A surface crowded with arginine and lysine asks a binder to complement charge while still burying something nonpolar. On this BrnT family toxin from an unclassified Martelella, the nonpolar material on offer was mainly two aromatic rings in a loop and the stems of the basic side chains.

The target sequence was: MKFEWDRAKSQRNQEKHGISFEDACRIFEGPVLTKRDDRFDYGEARFTSIGSIENLLIIVVVHTDRNGRTRLISARRANRRERALFNDAIKRKT

The starting design, a helical minibinder of 69 residues, was: SPEREALFDETDELWAEFNQLADEAYGLGVGDAKLDAAFAKMRKPKTPEEYRAQVEEMKRMVAEERAAQ

Structure prediction before any mutation:
Amino acid sequence: MKFEWDRAKSQRNQEKHGISFEDACRIFEGPVLTKRDDRFDYGEARFTSIGSIENLLIIVVVHTDRNGRTRLISARRANRRERALFNDAIKRKT
Amino acid sequence: SPEREALFDETDELWAEFNQLADEAYGLGVGDAKLDAAFAKMRKPKTPEEYRAQVEEMKRMVAEERAAQ
Repeated sequence: MKFEWDRAKSQRNQEKHGISFEDACRIFEGPVLTKRDDRFDYGEARFTSIGSIENLLIIVVVHTDRNGRTRLISARRANRRERALFNDAIKRKT
Repeated sequence: SPEREALFDETDELWAEFNQLADEAYGLGVGDAKLDAAFAKMRKPKTPEEYRAQVEEMKRMVAEERAAQ
């Protein structure tokens, strides 16, 4: 999996949410729960993925596909409901 | 386009804020029924103003619960 992002956007995401995109992309090394993001007509397919960093922090990453690369758009901590969804999904796979 | 990207960035940040406020409300004891209703209203708003309104409603919910502590 190949990643790309705007470096300034990664820095702003770290300032606001405590998560850099360099760290956020690591969720894709393990299990993820991915949904299509249909909140708007973005003009391209967008996705949300729930995954874990260092088996401790569960986060939500918004991303899109750009020319075979995964472009990171935003990252934040998962809320209680999202953590439950992720843990349930992972439990079913084990 | 840069204008569409800025709009999407704004809505993403408002959504992130809404989710963090929802967790705060839960930690203060706001019940699941109230939170479910708030999330149902947040389903696919079309404008930043609609996102902002739902964020402000969640802020009010948190403030009311804090005052009741």

All structures and outcomes here were predicted computationally, and none was tested experimentally. Each variant was built on and compared with the reference, the best design up to that point.

The first variant was F8I+L35Y. In helix 1, F8 lay against target Y42, while L35 in helix 2 grazed target R80 and R81. Predicted binding came out far weaker than for the starting design. No reliable complex emerged, so neither mutation could be singled out.

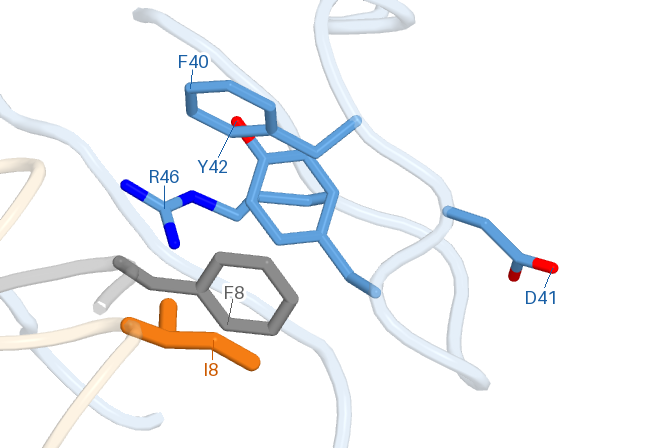
F8I near target F40, D41, Y42 and R46, with the old side chain gray, the new one orange and target residues blue. Here and below, any dashes link polar atoms that lie close in one sampled model; some don't hold up in repeat predictions, and the text doesn't count them.

F8I alone replaced the same ring beside target Y42. Its predicted effect on binding was favorable, and it became the reference. I8 reached both target F40 and Y42, and binder Q20 engaged target H17, although binder T11 and Y51 left F40. The comparison implicated L35Y in the preceding loss.

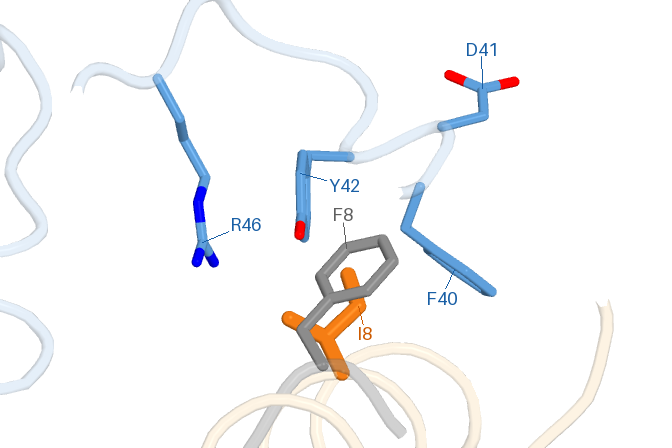
F8I beside target F40, D41, Y42 and R46.

W15Y exchanged the helix 1 indole that rested on target R39. Computed affinity held about steady, and the reference was kept. Tyrosine also lay against R39, suggesting that the smaller ring sufficed.

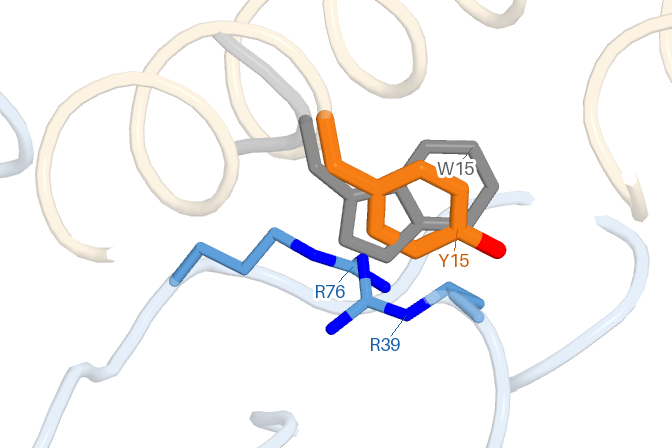
W15Y with target R39 and R76.

I8F+Y51L changed the isoleucine touching target F40 and Y42, along with a helix 3 tyrosine that brushed target R39. The pair sharply reduced predicted binding and left no dependable pose. Since this amounted to the starting design plus Y51L, the leucine seemed poorly tolerated in that background, for reasons the contacts did not reveal.

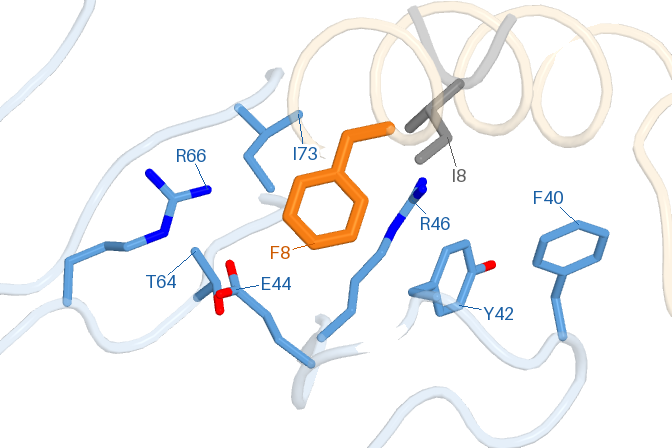
I8F among target residues including F40, Y42, R46 and R66.

F39M+K44S altered a helix 2 ring lying on target R81 and a loop lysine with no lasting target contact. Bearing both, the binder was predicted to bind less strongly. M39 only skimmed target N79, so uncovering R81 was a plausible cause, though K44S was not tested separately.

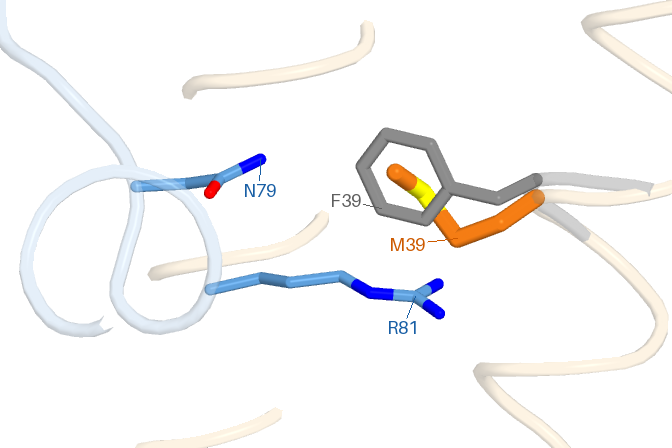
F39M with target N79 and R81.

N19T+Y26D changed two helix 1 residues: N19 touched target R76 and hydrogen-bonded to target N79, while Y26 leaned on target R80. Modelled binding came out weaker than for the reference. D26 formed a salt bridge with R80, but T19 lacked the hydrogen bond and binder Q20 lost target H17. The new charge pair apparently did not cover the losses.

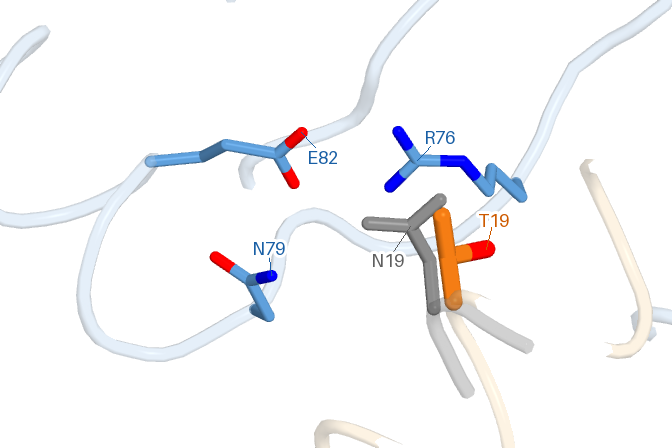
N19T with target R76, N79 and E82.

N19T by itself removed the amide that met target R76 and N79. The computed effect was unfavorable, leaving the F8I design as reference. Threonine touched N79 without a hydrogen bond, and binder Q20 again left target H17. In this background, those polar contacts probably mattered.

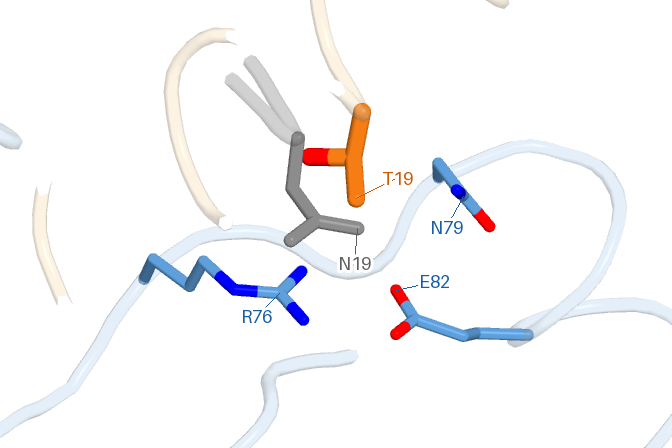
N19T alone, beside target R76, N79 and E82.

I8F+T11M restored phenylalanine where isoleucine met target F40 and Y42, and replaced T11, one helical turn away and by then without a stable target contact. Predicted affinity went up, and this became the reference. F8 touched both target rings, and M11 joined it on F40. Only T11M now separated the design from the start, so methionine earned the credit, probably by burying more of F40.

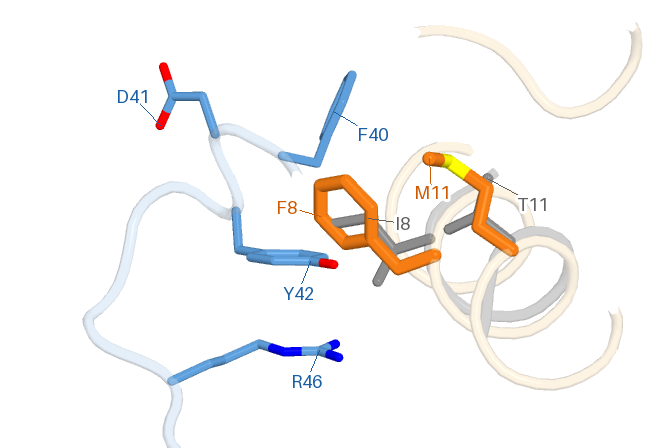
I8F+T11M with target F40, D41, Y42 and R46.

W15Y+N19E replaced the indole on target R39 and the amide on target R76 and N79. Together they greatly reduced modelled binding. Both new residues kept those partners, but E19 sat close to target E82, and binder D23 lost its salt bridge to target R83. Repulsion between the carboxylates was a likely cause, even on so basic a surface.

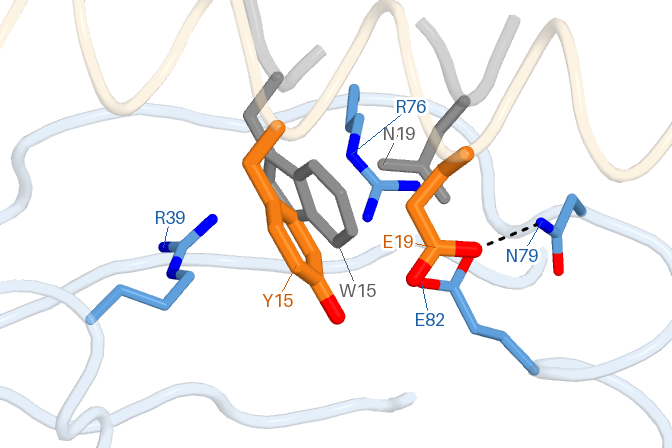
W15Y+N19E with target R39, R76, N79 and E82.

Y26N put a small amide in place of the ring against target R80. This binder was expected to hold the target less strongly. N26 scarcely reached R80, and despite new contacts elsewhere, binder M11 and W15 lost target F40 and R39, respectively. The ring may have helped seat the whole helix.

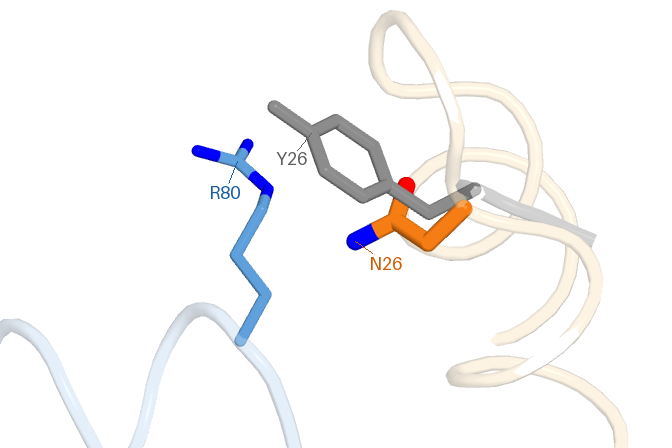
Y26N beside target R80.

W15Y+N19T again changed the residues lying on target R39 and on target R76 and N79. Predicted binding came out stronger, and the pair was carried forward. Y15 now lay on R76 and T19 on N79, while binder E13 traded its salt bridge with target K16 for packing against target H17. Neither mutation had helped alone, so they may have cooperated, although the background had also changed at positions 8 and 11.

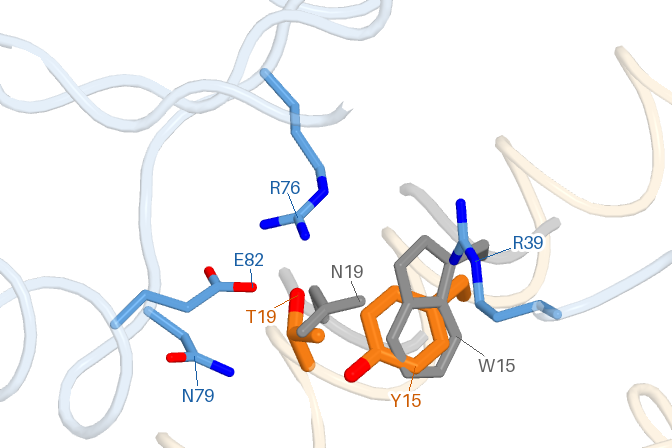
W15Y+N19T with target R39, R76, N79 and E82.

V30A trimmed a binder loop residue that had no persistent target contact. Its predicted effect was strongly unfavorable. Alanine made no steady contact either, but binder D32 and D36 lost their respective salt bridges to target R80 and R81. Valine may have braced the loop that positioned helix 2.

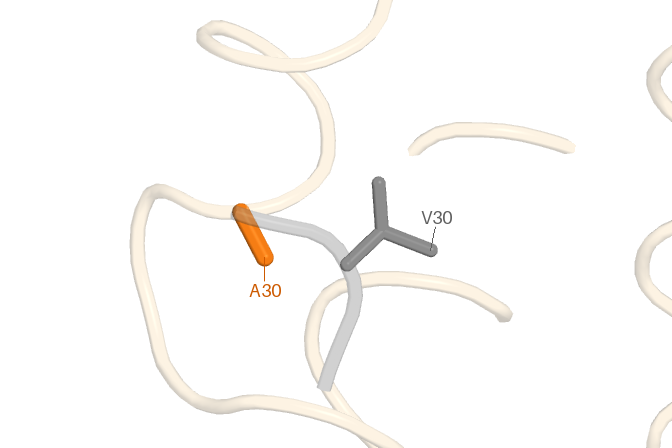
V30A, with the old binder laid onto the new pose and no target residue near enough to draw.

A6E+Y51L changed a helix 1 alanine lacking steady target contact and the tyrosine at the edge of target R39. Computed affinity stayed roughly level, and neither mutation was kept. E6 found no partner, and L51 just reached target F40. Leucine was thus tolerated here, perhaps because M11 now supported that patch.

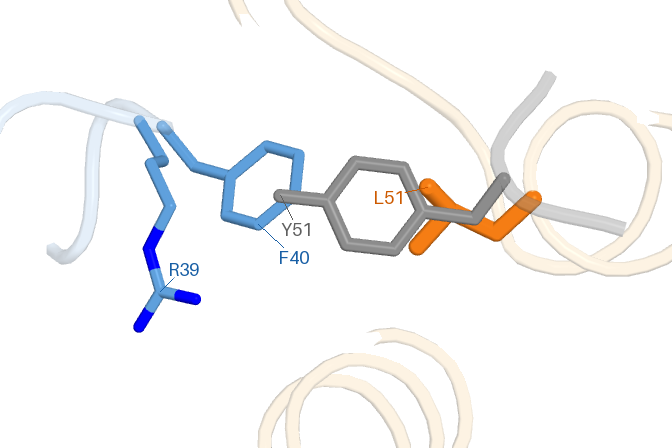
Y51L with target R39 and F40.

D23L replaced a helix 1 aspartate that nestled against target N79 and R80 and hydrogen-bonded to the R80 backbone. It severely reduced predicted binding, and the binder could not be placed with confidence. Leucine's side chain cannot accept a hydrogen bond, so the mutation probably removed a polar anchor.

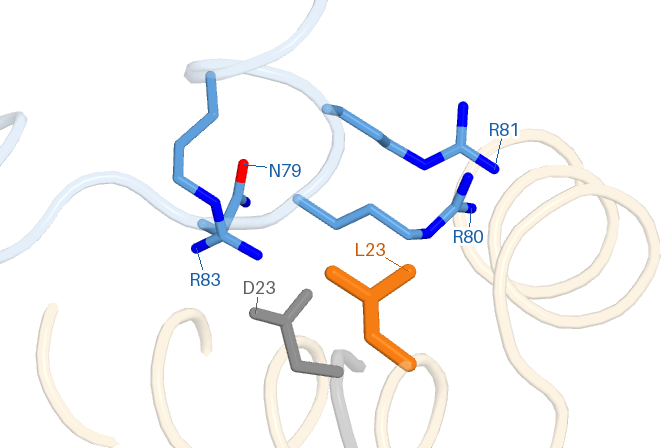
D23L laid onto the earlier design's pose, with target N79, R80, R81 and R83.

A53E added an acid at a helix 3 position with no regular target contact. The binder was predicted to bind with much the same strength, and the reference stood. E53 engaged nothing on the target, suggesting that unpaired negative charge bought little.

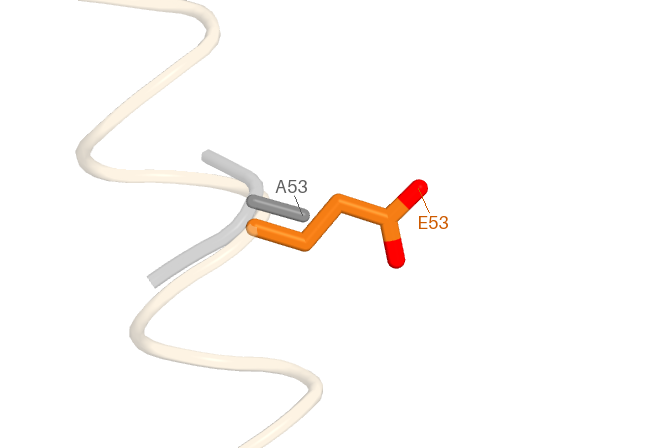
A53E, with no target residue near enough to draw.

Y26F removed the hydroxyl from the ring on target R80. Modelled binding came out about equal to the reference, which was retained. F26 kept the contact, so the ring appeared to be the useful part.

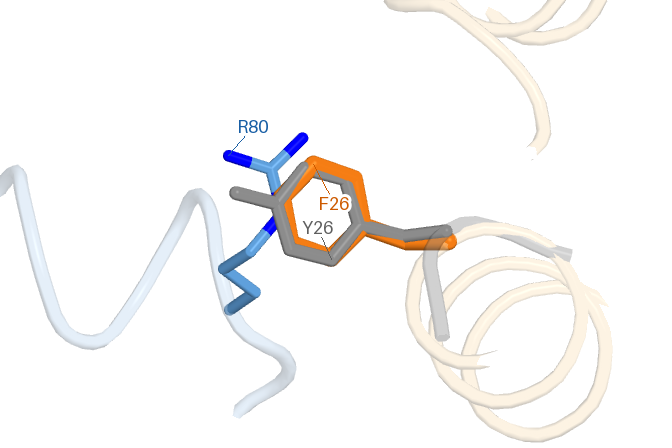
Y26F beside target R80.

M11I substituted a branched side chain for the methionine on target F40. The predicted effect was essentially null, and methionine stayed. Isoleucine also reached F40, consistent with a need for nonpolar bulk more than for sulfur.

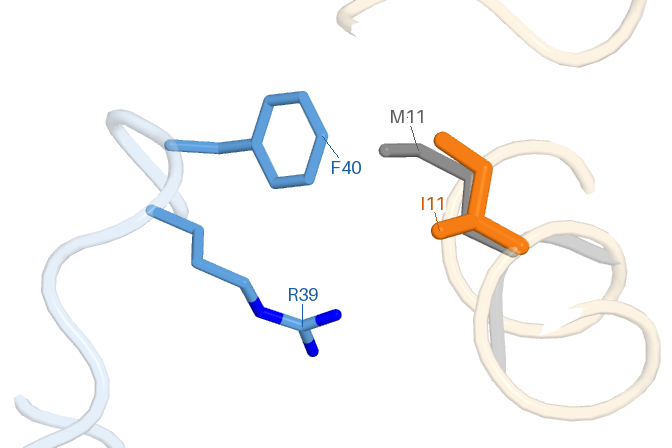
M11I with target R39 and F40.

The best design overall carried T11M+W15Y+N19T. It had a confidently modelled interface and was predicted to bind far better than the start.

Its sequence was: SPEREALFDEMDELYAEFTQLADEAYGLGVGDAKLDAAFAKMRKPKTPEEYRAQVEEMKRMVAEERAAQ

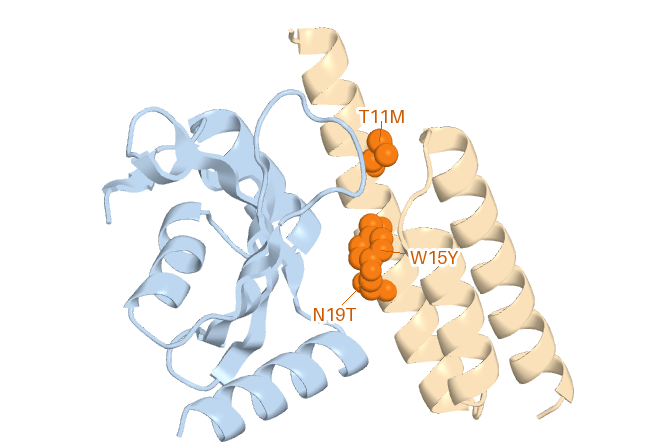
The final complex, with the target pale blue, the binder pale orange and side chains that differ from the start as orange spheres.

Taken together, the predictions favored a binder that covered target F40 and Y42 with nonpolar side chains: phenylalanine at position 8, with methionine or isoleucine at 11. Further along helix 1, they favored Y15 and T19 as a pair against target R76 and N79. Around target R80 and R81, they favored aspartate at 23 for the backbone hydrogen bond, an aromatic ring at 26 and probably another at 39.

The best design also paired its acids with specific bases: D9 with target K9, D12 with target R39 and R46, and D32 and D36 with the target R80 and R81 patch, though none of these acids was varied. The predictions argued against an acid at 19 beside target E82, leucine at 23, a small polar residue at 26 and tyrosine at 35. They also counselled care with residues that made little or no target contact, since leucine at 51 was tolerated in only one of two backgrounds and shrinking V30 was costly.